# Designing a minibinder against an archaeal protein adenylyltransferase

The binder covers a surface of an archaeal protein adenylyltransferase where a short loop and a strand lie among arginine-rich helices. All structures here are predicted, and every verdict on binding is computed from them rather than measured.

Target sequence: MTKRPEILHDSREVSYDESHWNTLHRLRKRTLEIMQQIESTGAKPLVHGSVARGDVTDSSDIDIIIPHTVSSYRLELVLGTPLHRELIQATPSMVLKGHIHLEGDVVVSFPMFKLMSREEEFYRWGGALDSNAIQTESRVPGVDKRLILIEPTDTGHIEFGVIGHEHNVAKKLGVSIDIAQERVRVLTRRDAVGRTGVYQTYPLKDAESFEKVTKRLHDSDPALRRTIERREGRRR

Starting binder: QKPIRNMDDFRDAFDEVIKDHPEFKDKDQALDEVFEFVQGELGLPASKNVNFGNLTPEQFAELFDKWLALQ

In silico complex, binder last:
């Protein structure tokens, strides 16, 4: 099913059946196992997206972000042999991230350099939870790829439209209005003209490390160097 | 003024025009949006290895103004 921006003027109620709750519990059990492995390295992972909000399907990915720099070597020791690894940069000014793909449609992501505030807010926009919140069976509101706000309820969730409601949605999620407006513009533009790929992707060979490839890309890519230098200046 | 051929030239051209627009507090966000707008208008890939051909600074300024009008 194609996930496209939707205009929704009214709310919609969704009730979860027993099968849905079983799927959520299964995905969260797997999520917690991986998060605890990551935590054994001292890192602080978050799960984000539908697993954090609760609006999962049987085909949902488990998306885990470590929102700080880490040693990929230490991380890979606890996670075991991946299905594949890659570096991704979504847009010219965004962070370069490592992605580790594990069995069960799991992706563990981590930045190769420090995140900006708006990149951190992006995870709050989609909904994110730490391992303690998963253990206590918490759910969080967030916006899905349709630009629909998913607000958890005891029996499922309520859907609210984001397009035309950016201020209210940003307030509910505790993010800047700039994030809400940016997400609407970006997703609407991409839907209208299509996205012809990500800015940069590099699949790692088995012998390559994330850090060595990142250094090679930095040394060979003036635009990436500019992005990194700009971030260092702004954080000062 | 030199033509805009690659992503490095594009960033230089963007940095020059954005100086006149201090209302954009997050210049990195604006860069990303202008890049995606220009690639869409010219039918080019969103890749770092994009070839803009012989895009002139004047043509870039026109595209930037077009993007600006949509804000």
């Amino acid at each position: 099913m194609t996930k496209r921006p939707e205009i929704l003027h009214d709310s919609r109620e969704v009730s979860y059946d027993e099968s849905h709750w079983n799927t959520l519990h299964r995905l969260r059990k797997r999520t917690l196992e991986i998060m605890q492995q990551i935590e054994s390295t001292g890192a602080k992972p978050l799960v984000h997206g539908s697993v954090a909000r609760g609006d999962v399907t049987d085909s949902s990915d488990i998306d885990i972000i470590i929102p700080h720099t880490v040693s990929s070597y230490r991380l890979e020791l606890v996670l075991g042999t991946p299905l594949h690894r890659e570096l991704i940069q979504a847009t010219p000014s965004m962070v370069l991230k490592g992605h580790i793909h594990l069995e069960g449609d799991v992706v563990v992501s981590f930045p190769m350099f420090k995140l900006m505030s708006r990149e951190e807010e992006f995870y709050r926009w989609g909904g994110a939870l730490d391992s303690n919140a998963i253990q206590t069976e918490s759910r969080v509101p967030g916006v899905d790829k349709r630009l629909i706000l998913i607000e958890p309820t005891d029996t499922g969730h309520i859907e609210f439209g984001v397009i035309g409601h950016e201020h209210n949605v940003a307030k509910k999620l505790g993010v800047s209005i700039d994030i809400a407006q940016e997400r609407v513009r970006v997703l609407t533009r991409r839907d209208a003209v299509g996205r012809t790929g990500v800015y940069q992707t590099y699949p790692l060979k088995d012998a390559e490390s994330f850090e060595k490839v990142t250094k090679r890309l930095h040394d060979s890519d003036p635009a990436l160097r500019r992005t990194i230098e700009r971030r260092e200046g702004r954080r000062r | 003024q030199k033509p805009i051929r690659n992503m490095d030239d594009f960033r230089d051209a963007f940095d020059e025009v954005i100086k006149d627009h201090p209302e954009f507090k997050d210049k990195d966000q604006a860069l990303d949006e202008v890049f995606e707008f220009v690639q869409g208008e010219l039918g080019l890939p969103a890749s770092k290895n994009v070839n803009f051909g012989n895009l002139t600074p004047e043509q870039f300024a026109e595209l930037f103004d077009k993007w600006l009008a949509l804000q």

Residues numbered up to 71 below belong to the binder, and all higher numbers to the target. Each mutant is compared with its parent, the best design so far, and replaces it only if predicted to bind better.

## Helix 2 and the loop before it

Problem: If E36->W were made in helix 2, would predicted binding suffer?

Solution: No, it would hold steady, so the parent stays. E36 forms a salt bridge with target R190, whereas tryptophan lies against T91, V186 and R190. The added packing may offset the lost charge pair.

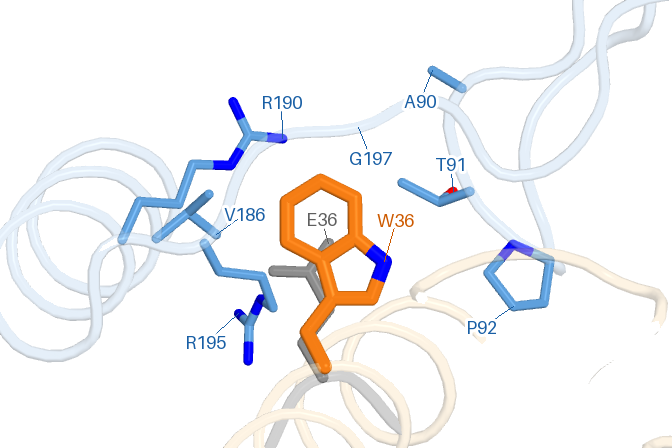
E36->W near target T91, V186 and R190, with the old side chain gray, the new one orange and target residues blue. Each close-up shows one of several predicted models, with close polar atoms joined by dashes; the text follows the consensus of the predictions, so the two can differ.

Problem: What happens to modelled affinity when F35->S is introduced into helix 2?

Solution: It falls, and the mutation is dropped. F35 rests against target P92 and Y199, but serine only grazes P92. Although E36 gains packing against R190, a small polar side chain seems a poor substitute for a ring on this hydrophobic patch.

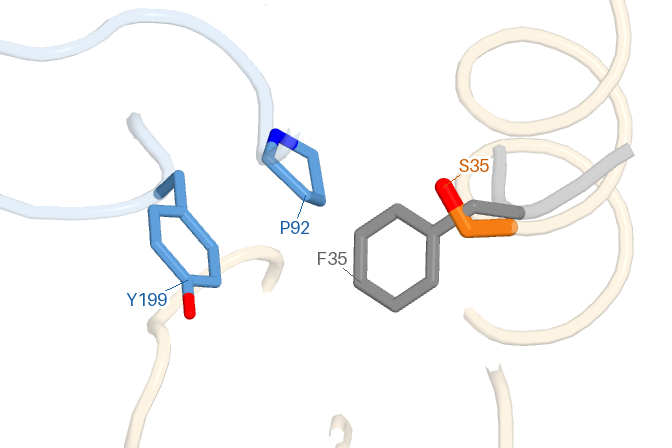
F35->S beside target P92 and Y199.

Problem: Assess whether D26->G, in the loop before helix 2, is likely to gain or lose predicted affinity.

Solution: It is likely to lose affinity, so D26 stays. The aspartate pairs with target R118 and R234. Glycine removes that charge and may loosen the loop, but the mutant cannot be placed reliably on the target, so its contacts are unknown.

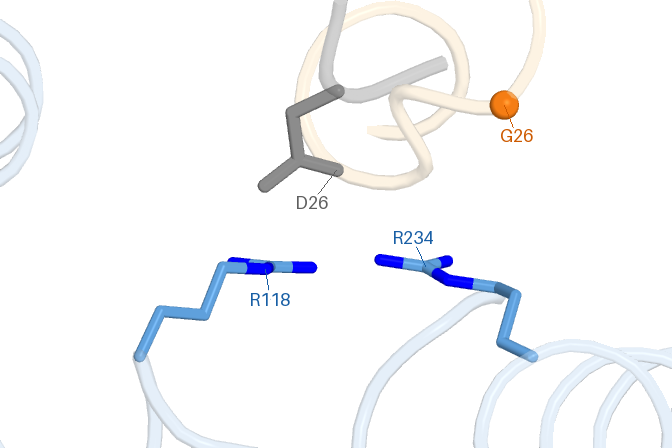
D26->G laid onto the parent's pose, near target R118 and R234.

Problem: A colleague expects E41->A, in helix 2, to bind more poorly than the parent. Do the predictions agree?

Solution: Yes, predicted binding is far poorer, and E41 is retained. It only brushes target R189, and the mutant has no dependable binding pose. So faint a contact does not explain the loss, though the charge may help attract this basic surface.

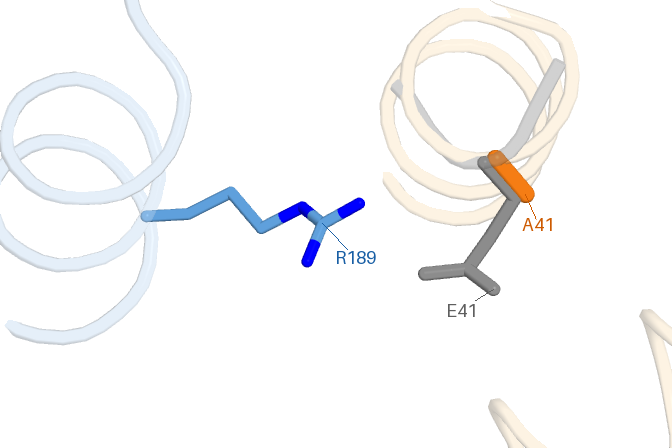
E41->A laid onto the parent's pose, near target R189.

## The loop after helix 2 and the helical faces

Problem: Explain what S47->N, in the loop after helix 2, does to predicted binding.

Solution: It enhances predicted binding, and this mutant becomes the parent. Serine and asparagine alike make only glancing contact with target V198 and Y199, so the contacts leave the gain unexplained.

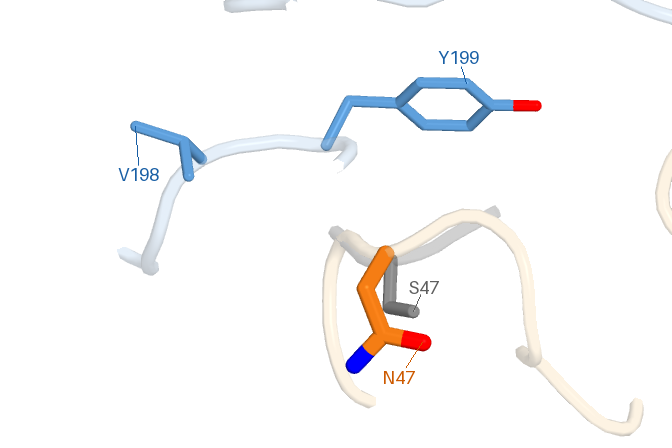
S47->N beside target V198 and Y199.

Problem: Is D8->E, in helix 1, predicted to strengthen or weaken binding?

Solution: Neither; predicted binding stays about the same, and D8 remains. Glutamate keeps the backbone hydrogen bond to target R226 but exchanges the salt bridge with it for packing against P222, apparently an even trade.

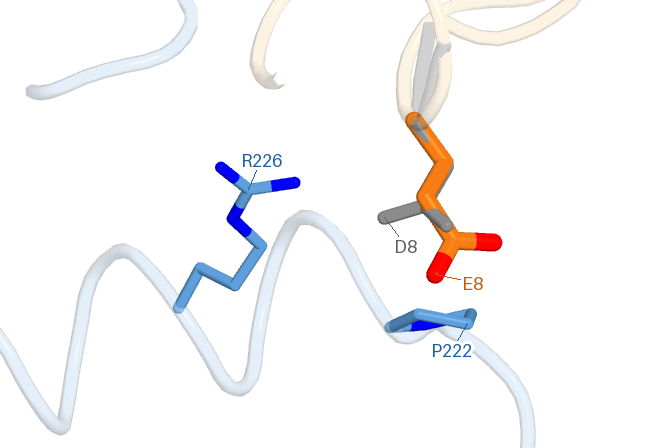
D8->E near target P222 and R226.

Problem: If R11->M were made in helix 1, would modelled binding suffer?

Solution: No, it would improve, and M11 is carried forward. R11 lies against target A223 and R226 and hydrogen-bonds to T227, but holds its positive charge close to R226 and R230. Methionine keeps the packing without the charge. Relief of repulsion probably outweighs losing the T227 bond and D8's backbone bond to R226.

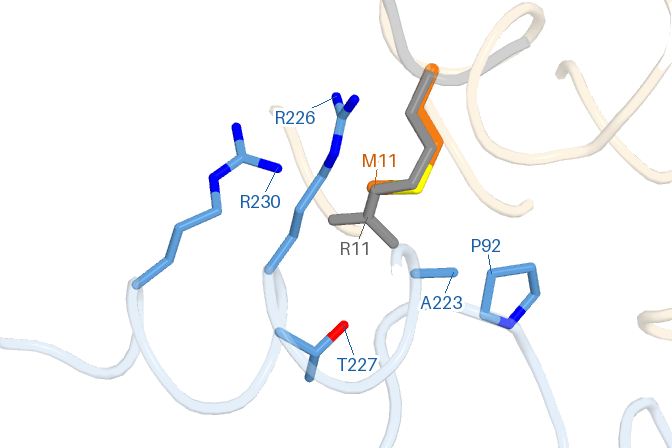
R11->M among target A223, R226, T227 and R230.

Problem: What happens to predicted affinity when D8->Y + Q29->A is introduced?

Solution: It rises, and both mutations join the parent. In helix 1, D8 touches target P222 and forms a salt bridge with R226, while tyrosine lies against both. In helix 2, Q29 hydrogen-bonds to R118 and rests on E182, which alanine only skims. A ring can suit proline and the flat face of arginine, but neither mutation can be credited alone.

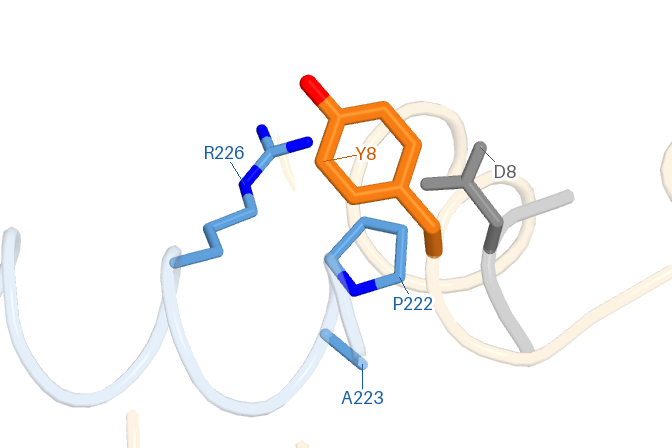
D8->Y beside target P222, A223 and R226.

Problem: Assess whether the loop mutation N54->G is likely to gain or lose modelled affinity.

Solution: Likely neither, and the parent is unchanged. Position 54 has no lasting contact with the target as asparagine or glycine, which fits the neutral result.

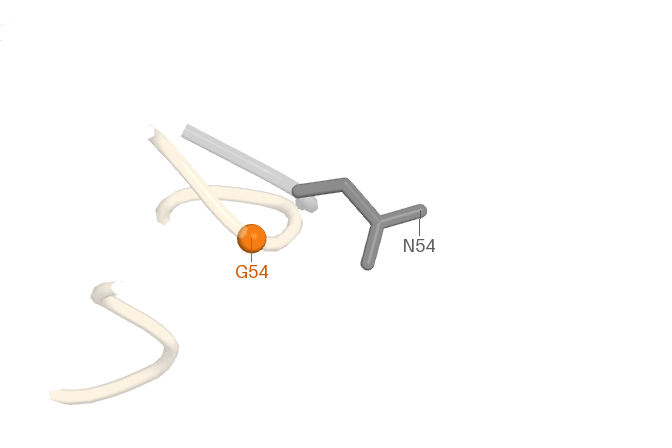
N54->G, with no target residue close enough to be drawn.

Problem: Is it true, as a colleague thinks, that K27->P is predicted to bind more poorly than the parent?

Solution: No, predicted binding is comparable, and K27 stays. Lysine barely reaches target R230; proline sits against R234, and neighboring D26 gains a salt bridge with that arginine. Proline is often tolerated at the start of a helix, as here in helix 2, but these contacts bring no clear benefit.

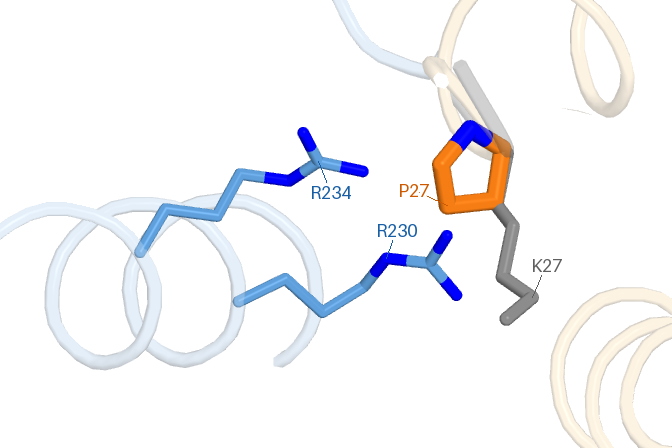
K27->P near target R230 and R234.

Problem: Explain what Q39->A, in helix 2, does to modelled binding.

Solution: It enhances modelled binding, giving a new parent. Neither side chain contacts the target consistently, but binder N47 now settles against Y199. The effect may be indirect, perhaps through alanine's preference for helices or the room it frees.

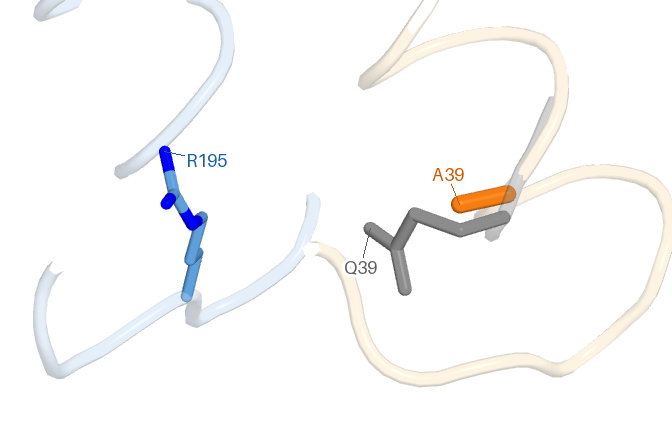
Q39->A near target R195.

Problem: Is Y8->S + N49->E predicted to strengthen or weaken binding?

Solution: Neither; predicted binding is about the same, and the pair is not adopted. Serine gives up tyrosine's packing against target P222 and R226, leaving a backbone hydrogen bond to R226, and D26 loses its packing against R118. Loop position 49 has no persistent target contact either way. The ring at position 8 thus seems dispensable, unless E49's charge compensates.

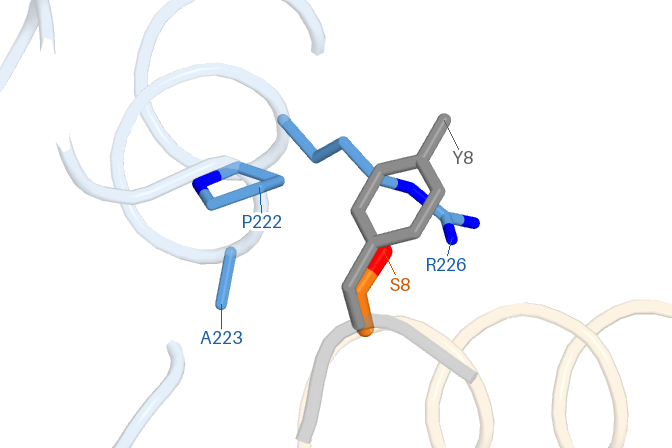
Y8->S beside target P222, A223 and R226.

## Around target P92 and Y199

Problem: If D32->Y were made in helix 2, would predicted binding suffer?

Solution: Yes, severely, so D32 is kept. Aspartate nestles against target T91 and S93, hydrogen-bonding to both and to the S93 backbone. Tyrosine instead lies against T91, P92 and R190 and hydrogen-bonds to R190, while D26 loses its packing against R118. Bulk apparently cannot replace a close polar fit to this loop.

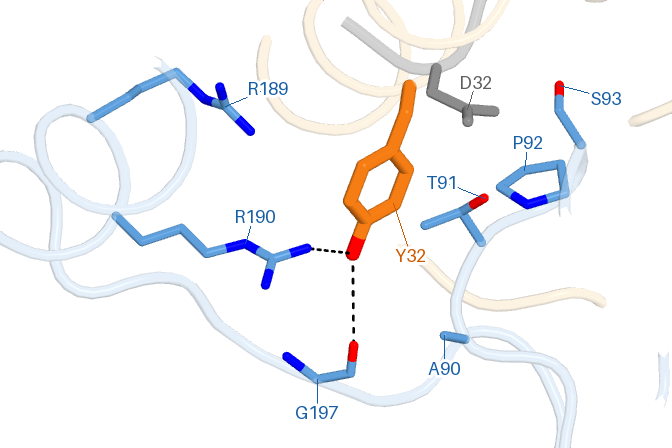
D32->Y near target T91, P92, S93 and R190.

Problem: What happens to modelled affinity when N47->S is introduced?

Solution: It holds steady, and N47 stays. Asparagine rests on target Y199, which serine only brushes, while binder K48 gains packing against D221. Since this reverses an earlier gain at no clear cost, asparagine's advantage may depend on the rest of the binder.

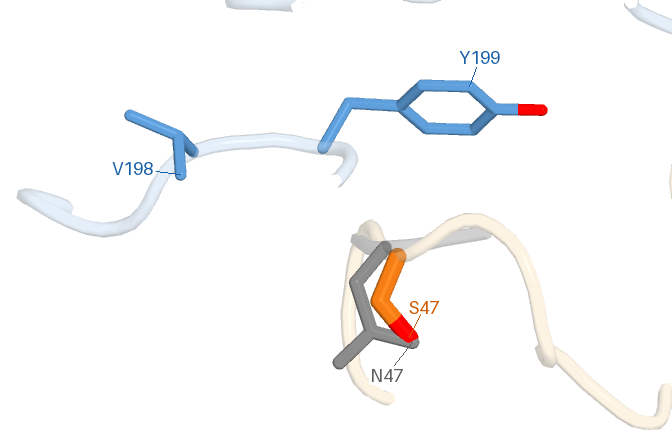
N47->S beside target V198 and Y199.

Problem: Assess whether M7->W, in helix 1, is likely to gain or lose predicted affinity.

Solution: It is likely to lose a great deal, and is set aside. Both side chains contact target P92, Y199 and A223, but E36 loses its salt bridge with R189. The contacts say little about so large a drop; the rigid indole may fit less well than flexible methionine.

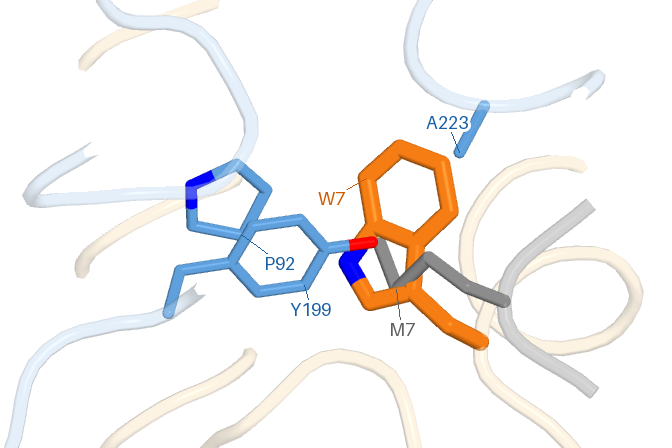
M7->W among target P92, Y199 and A223.

Problem: A colleague expects N47->M to bind more poorly than the parent. Do the predictions agree?

Solution: No, predicted binding is comparable, so the parent stands. Where asparagine rests on target Y199, methionine only grazes V198 and Y199, and D26 loses its packing against R118. Position 47 appears tolerant in this parent.

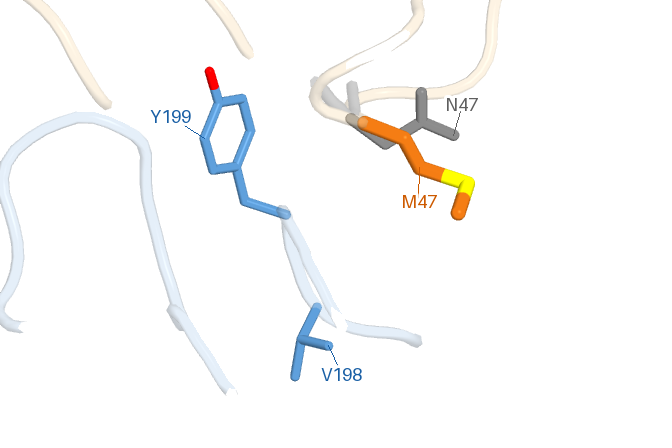
N47->M beside target V198 and Y199.

Problem: Explain what M11->D + D32->W does to predicted binding.

Solution: It greatly impairs predicted binding, and neither mutation is kept. D11 trades packing against target A223 and R226 for a salt bridge with R226. W32 gives up the hydrogen bonds to T91 and S93 and spreads over T91, P92, G197, V198 and Y199. The binder shifts: E36 gains a hydrogen bond to the G197 backbone, but M7 loses P92, Y199 and A223. The D32->Y result makes W32 a suspect, though the two effects cannot be separated.

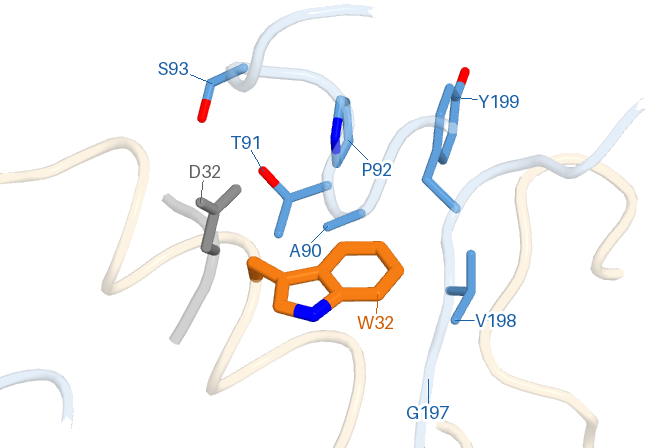
D32->W near target T91, P92, S93 and Y199.

Problem: Is F35->M predicted to strengthen or weaken binding?

Solution: It is predicted to weaken it, so F35 remains. Methionine still meets target P92 and Y199, though D26 loses its packing against R118. Taken with the serine result, this suggests that the patch prefers a flat aromatic ring.

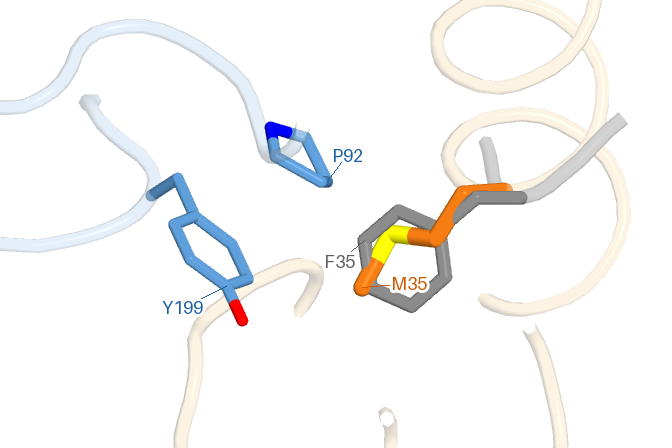
F35->M beside target P92 and Y199.

## The whole interface

The best design carries D8->Y + R11->M + Q29->A + Q39->A + S47->N. It has a confidently modelled interface and is predicted to bind far better than the starting binder.

Final binder: QKPIRNMYDFMDAFDEVIKDHPEFKDKDAALDEVFEFVAGELGLPANKNVNFGNLTPEQFAELFDKWLALQ

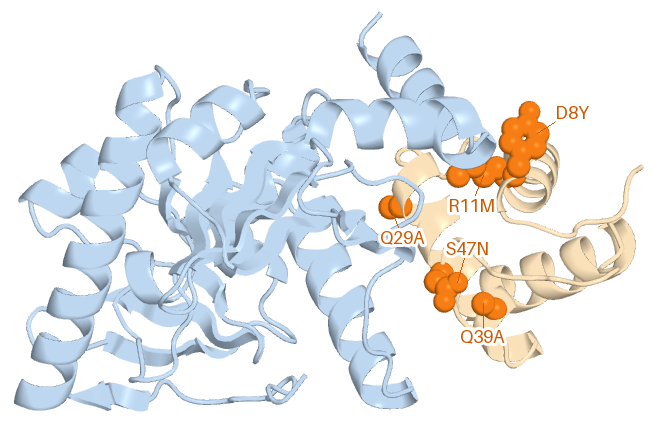
The final complex, with the target pale blue, the binder pale orange and side chains that differ from the start as orange spheres.

The predictions favor a well-fitted hydrophobic center on target P92 and Y199, with phenylalanine at binder position 35 and methionine at 7. Beside it, they favor a small hydrogen-bonding aspartate at 32 for T91 and S93, and an uncharged methionine at 11 against A223 and R226.

Acidic binder residues meet the surrounding arginines. D26 and E41 are worth keeping, although E41's role is unclear. D12, D15, D28 and E33 also form salt bridges, and K48 binds the target strand at Y199 and Q200, but these positions are untested. Positions 8, 27, 36, 47 and 54 tolerate the alternatives tried, and alanine is preferred at 39, probably for indirect reasons.

The predictions argue against positive charge at 11 beside target R226 and R230, large aromatics at 32, tryptophan at 7, and giving up the ring at 35 or the acids at 26 and 41.